# A nanobody against a Pseudomonadaceae regulatory protein

The nanobody covered one face of a helix in a Pseudomonadaceae regulatory protein, along with a neighbouring loop and strand. All structures were computed, and each swap's effect was inferred from those predictions, not measured.

Target: MAIKRKTTAQLQAQCDAWNELHGIGTLIAYEEIRGEGETHRGKSTTDAQLLEGHSAVIWLEGKRGCVSLDHCMALAP

Starting nanobody: QLQLVESGGGLVQAGGSMRLSCAASRNDYIDIMGWHRQAPGKQRELVAKIFLFWEHYADSVKGRFTISRDNTKNTVYLQMNSLKVEDTAVYYCAAKDMITKEHYWGQGTQVTVSS

Backbone model:
Amino acid sequence: MAIKRKTTAQLQAQCDAWNELHGIGTLIAYEEIRGEGETHRGKSTTDAQLLEGHSAVIWLEGKRGCVSLDHCMALAP
Amino acid sequence: QLQLVESGGGLVQAGGSMRLSCAASRNDYIDIMGWHRQAPGKQRELVAKIFLFWEHYADSVKGRFTISRDNTKNTVYLQMNSLKVEDTAVYYCAAKDMITKEHYWGQGTQVTVSS
């Protein structure tokens, strides 16, 4: 059974929504496996953006590579 | 076209709590939803916004108000605790379609905080 993908427009809307709610430098709690607990905490170093048209992603201080936006929770300062 | 219907407003004493609800006519998970308020003689101001799990609050309500979403009912809530007379206003549900960038507003619900 195939997993239904978000369209590029939906992914861009997700990035746009994150960027409207949060600025660069926002403290983020990241879960490598969603729902299994925070594995990294760091400030965003970019806004949210599409990766190769297929994934909504963001970069964090102290983490190699980008992370899935769906796994990020913004924290109040 | 997106329709928004607020409920839950009324009269409450200072220090009390109240929960507002906003039912939306569709749920595409592409809308920022939120609450604005307008007190008499003042400009409408943002109170809180939510998209998926991502929340934003005005400084004046941080720590007292919580926005949340029910994934199954196309409904967004505003839980208002430790209410102050200064919170008295008409509260409007709002949505922004993040694909079209169109804005939608409810008709408003009155919240009155008495001392």

The target helix offered small Ala13 and Ala17, bulkier Trp18 and Leu21, and acidic Asp16 and Glu20, with Leu69 through Met73 alongside. Numbering is sequential along each chain, not by antibody convention, and every swap was in the nanobody.

## 1. Position 54

Versus the starting design, the variant with leucine in place of Trp54 was predicted to be much the weaker binder. This CDR2 tryptophan had rested against target Gln14, Trp18 and Leu69 and hydrogen-bonded to the Cys72 backbone. Leucine is smaller and lacks a side-chain donor, which may explain why no reliable pose emerged.

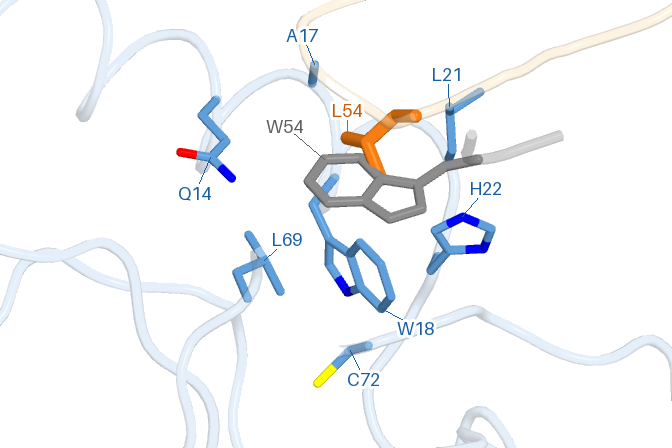
Leucine (orange) in place of Trp54 (gray), with target residues including Trp18, Leu69 and Cys72 in blue. Each close-up shows one of several predicted models, with close polar atoms joined by dashes; the discussion ignores those that don't recur across predictions.

## 2. Positions 30 and 49

If tested, threonine in place of Ile30 with arginine in place of Lys49 would be expected to finish far behind the start. Ile30 in CDR1 had only grazed target Gln10, whereas Lys49 in CDR2 had formed a salt bridge with target Glu20. The variant could not be placed confidently; I suspect the bridge, though neither swap was isolated.

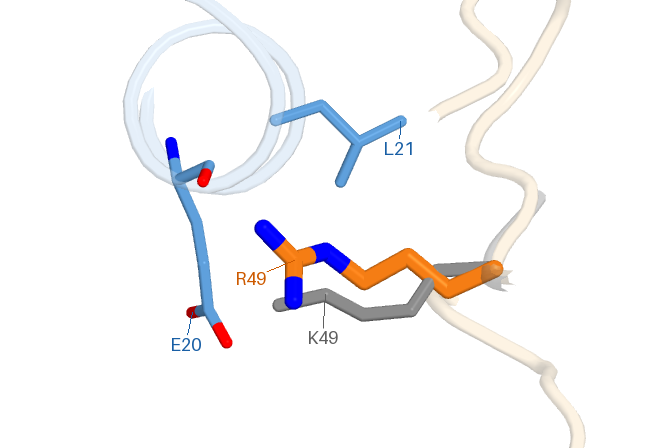
Arginine in place of Lys49, overlaid on the earlier pose beside target Glu20 and Leu21.

## 3. Positions 51 and 52

With methionine in place of Phe51 and phenylalanine in place of Leu52, the modelled variant looked like a far worse binder than the start. In CDR2, Phe51 had covered target Gln14 and Ala17, while Leu52 skimmed target Gln14 and Asp70. No convincing pose remained, perhaps through losing one flat ring or crowding in another.

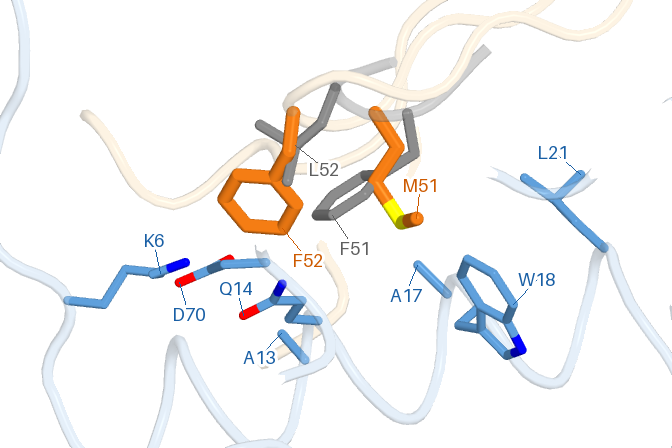
Methionine in place of Phe51 and phenylalanine in place of Leu52, near target Gln14, Ala17 and Asp70.

## 4. Positions 54 and 101

Tyrosine in place of Trp54, together with histidine in place of Lys101, seemed unfavorable to predicted binding relative to the start. Lys101 in CDR3 had paired with target Asp16, a salt bridge that mostly neutral histidine would struggle to keep. Tyrosine might also miss tryptophan's backbone hydrogen bond, but the pose was too uncertain to tell.

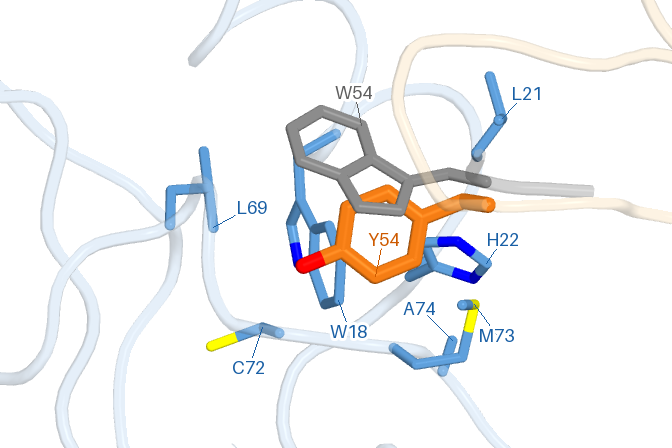
Tyrosine in place of Trp54, overlaid on the earlier pose near target Trp18, Leu69 and Cys72.

## 5. Position 30

Versus the start, the variant with asparagine in place of Ile30 was computed to be much the stronger binder, and it became the best design so far. Both side chains merely brushed target Gln10, so the contacts did not explain the gain.

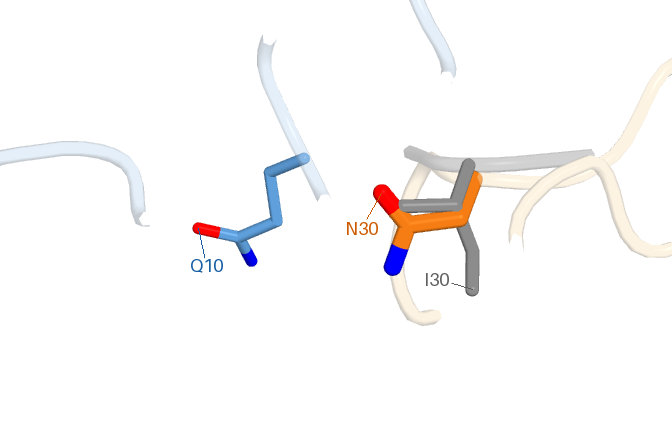
Asparagine in place of Ile30, beside target Gln10.

## 6. Positions 54 and 101

Phenylalanine in place of Trp54 with leucine in place of Lys101 was predicted to come out far behind the best design so far. No dependable pose was found. Phenylalanine's ring cannot hydrogen-bond to target Cys72, nor can leucine form a salt bridge with target Asp16; either loss could have mattered.

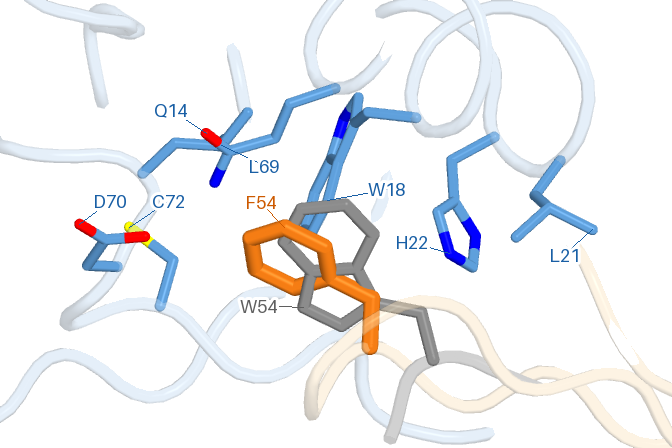
Phenylalanine in place of Trp54, near target Trp18, Leu69 and Cys72.

## 7. Position 55

With tryptophan in place of Glu55, the modelled binder looked neither better nor worse than the best design so far, and was not kept. The CDR2 glutamate had hardly reached target Leu21 and His22, while tryptophan lay against target Met73. Nanobody Phe53 gained contact with target Asp70, but nanobody Ile32 lost target Leu21, possibly an even trade.

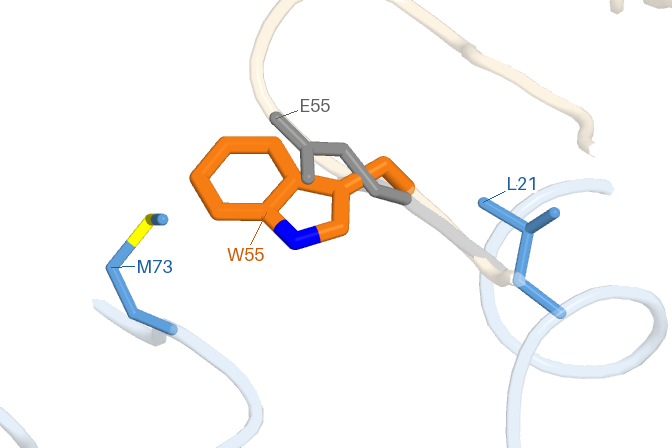
Tryptophan in place of Glu55, with target Leu21 and Met73.

## 8. Positions 53 and 56

Arginine in place of Phe53 and valine in place of His56 together seemed favorable to predicted binding, and both CDR2 swaps joined the best design so far. Arginine retained the contact with target Met73 and hydrogen-bonded to the target Asp70 backbone, despite approaching the target's positive Arg34. Valine still touched target Leu21 but gave up histidine's hydrogen bond to its backbone. Nanobody Trp54 and Lys96 also gained packing against target Leu21 and Glu20, respectively. Neither swap could be credited alone.

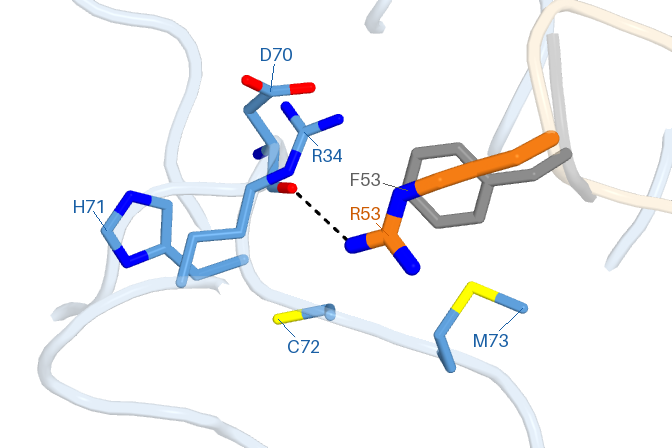
Arginine in place of Phe53, near target Arg34, Asp70 and Met73.

## 9. Positions 29 and 55

Versus the best design so far, the variant with aspartate in place of Tyr29 and threonine in place of Glu55 was predicted to be the stronger binder, and both swaps were carried forward. Position 29 in CDR1 had no lasting target contact before or after, and position 55 went from none to grazing target His22. The contacts left this improvement unexplained.

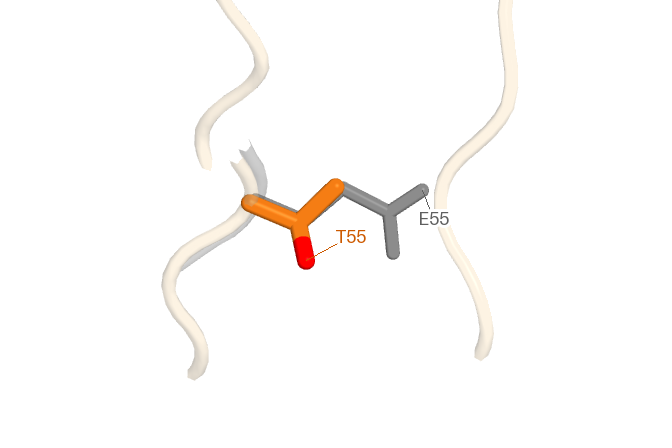
Threonine in place of Glu55, with no target residue near enough to draw.

## 10. Position 32

If tested, asparagine in place of Ile32 would be expected to trail the best design so far by a wide margin. The CDR1 isoleucine had nestled against target Ala17, Glu20 and Leu21; asparagine scarcely reached the latter two. Nanobody Lys49 also lost its salt bridge to target Glu20, suggesting that the nonpolar packing supported that pair.

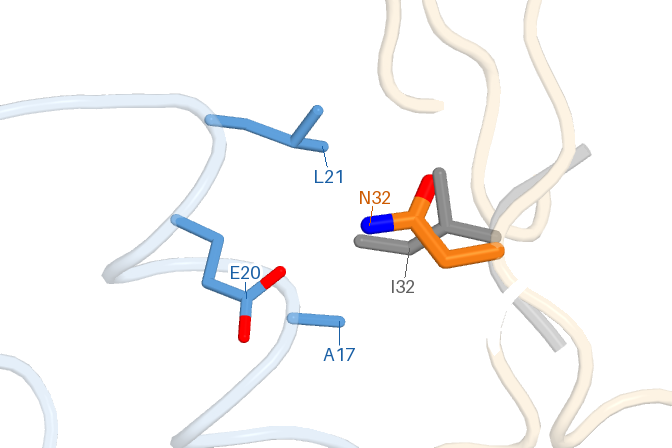
Asparagine in place of Ile32, with target Ala17, Glu20 and Leu21.

## 11. Positions 53 and 96

With isoleucine in place of Arg53 and histidine in place of Lys96, the computed variant looked like a worse binder than the best design so far. Arg53 had by then added a salt bridge to target Asp70, but isoleucine kept only the packing against target Met73. In CDR3, histidine reduced Lys96's salt bridge with target Glu20 to a hydrogen bond. These losses plausibly outweighed new contacts from nanobody Ile99 to target Ala9 and Ala13.

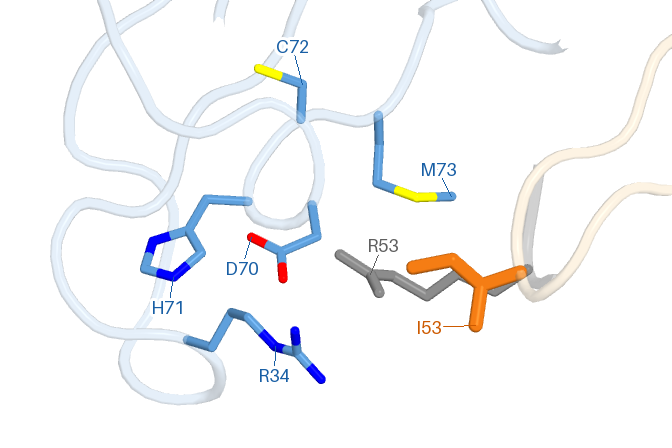
Isoleucine in place of Arg53, near target Arg34, Asp70 and Met73.

## 12. Positions 56 and 98

In the best design so far, lysine in place of Val56 with leucine in place of Met98 seemed unfavorable to modelled binding. Lysine maintained the contact with target Leu21. In CDR3, Met98 had spanned target Ala13, Asp16 and Ala17, while leucine reached only the alanines. Nanobody Trp54 and Lys101 also lost some packing, suggesting a looser fit.

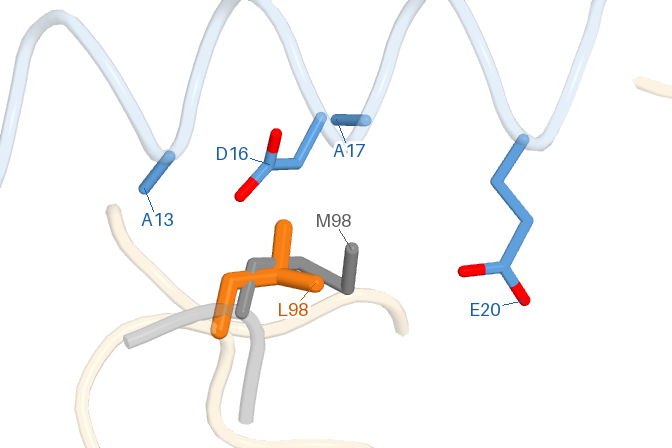
Leucine in place of Met98, by target Ala13, Asp16 and Ala17.

## 13. Position 98

Versus the best design so far, the variant with threonine in place of Met98 was predicted to bind far more weakly. It had no trustworthy pose. Short, polar threonine presumably could not lie across the target's helical alanines as flexible methionine had.

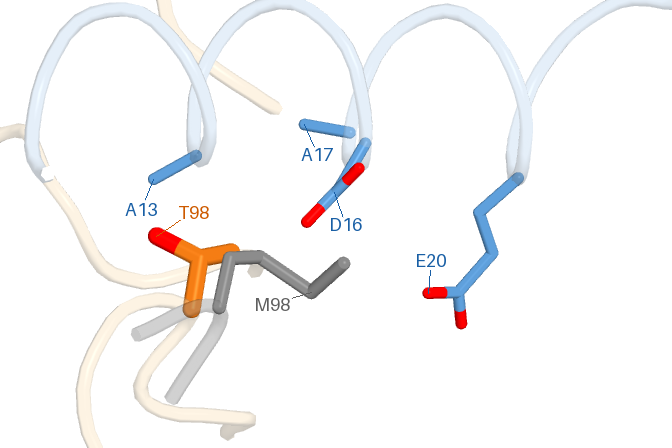
Threonine in place of Met98, by target Ala13, Asp16 and Ala17.

## 14. Positions 53 and 98

Aspartate in place of Arg53 with valine in place of Met98 was expected to finish far behind the best design so far. The pose was unresolved. Aspartate might repel target Asp70, arginine's former partner, and valine might fall short of methionine's reach along the helix.

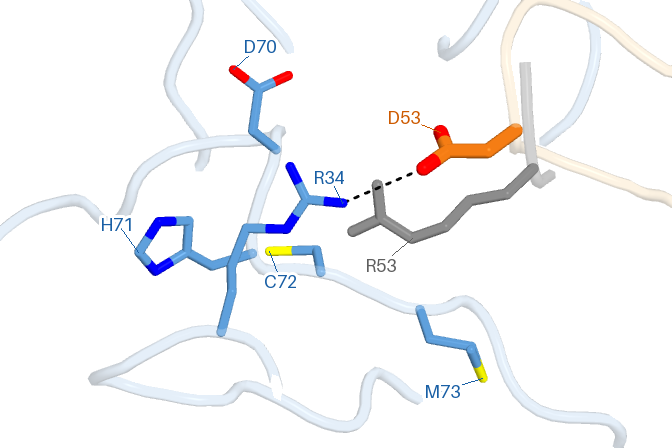
Aspartate in place of Arg53, near target Arg34, Asp70 and Met73.

## 15. Positions 56 and 98

With isoleucine in place of both Val56 and Met98, the modelled binder looked far worse than the best design so far. Without a reliable pose, the former contacts with target Leu21 and the helical alanines could not be followed. Both swaps were nonpolar, so shape probably mattered.

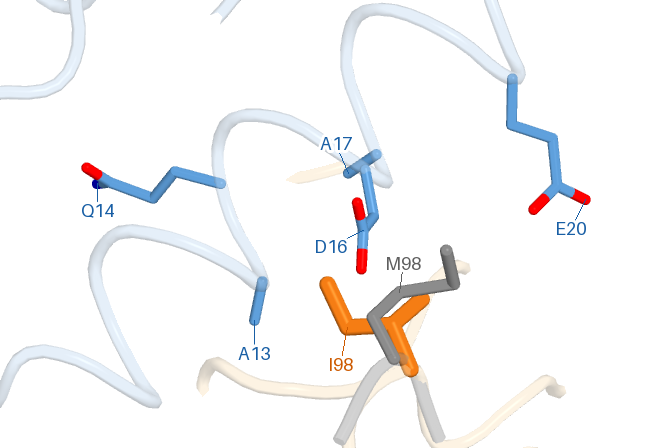
Isoleucine in place of Met98, by target Ala13, Asp16 and Ala17.

## 16. Positions 30 and 99

In the best design so far, leucine in place of Asn30 with glutamate in place of Ile99 seemed strongly unfavorable to predicted binding. Leucine pressed against target Gln10, which asparagine had only brushed. The CDR3 glutamate, like isoleucine, skimmed target Ala9, Gln10 and Ala13. Nanobody Lys49 lost its salt bridge, and Trp54 and Lys101 some packing, suggesting a disturbance that spread inward from the rim.

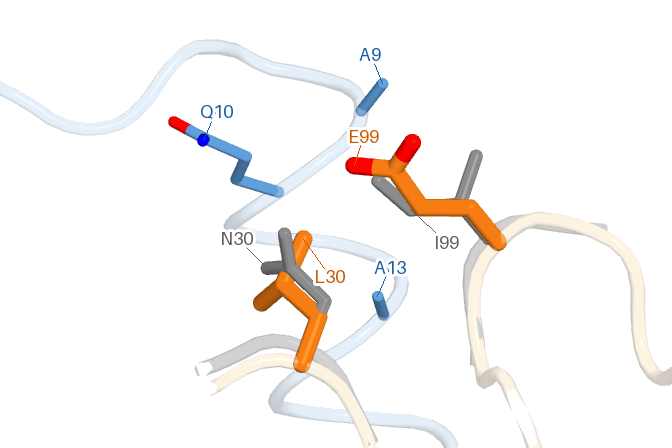
Leucine in place of Asn30 and glutamate in place of Ile99, near target Ala9, Gln10 and Ala13.

## What the predictions favored

The overall best came from step 9. Carrying Asp29, Asn30, Arg53, Thr55 and Val56, it ranked far above the start and had a confidently predicted interface.

Best design: QLQLVESGGGLVQAGGSMRLSCAASRNDDNDIMGWHRQAPGKQRELVAKIFLRWTVYADSVKGRFTISRDNTKNTVYLQMNSLKVEDTAVYYCAAKDMITKEHYWGQGTQVTVSS

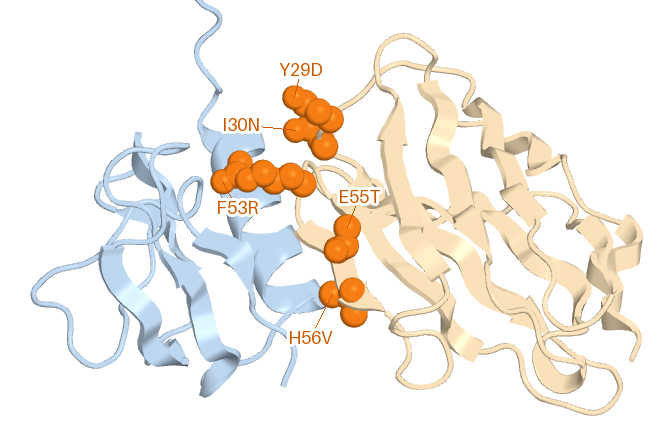
The final complex, with the target pale blue, the nanobody pale orange and side chains that differ from the start as orange spheres.

The predictions favored nonpolar cover for the target helix, from nanobody Ile32, long, flexible Met98 and probably Phe51. They also favored nanobody Trp54, whose large ring met target Trp18, Leu21 and Leu69 while hydrogen-bonding to the Cys72 backbone.

Around that core, positive nanobody side chains met target acids: Lys49 and Lys96 at Glu20, Lys101 at Asp16, and Arg53 at Asp70, although these were only changed in paired swaps. At the rim, asparagine was strongly preferred to isoleucine at nanobody position 30.

On these predictions, the things to avoid are smaller side chains at nanobody position 54, branched ones at 98, a polar one at 32, and changes that break the salt bridges.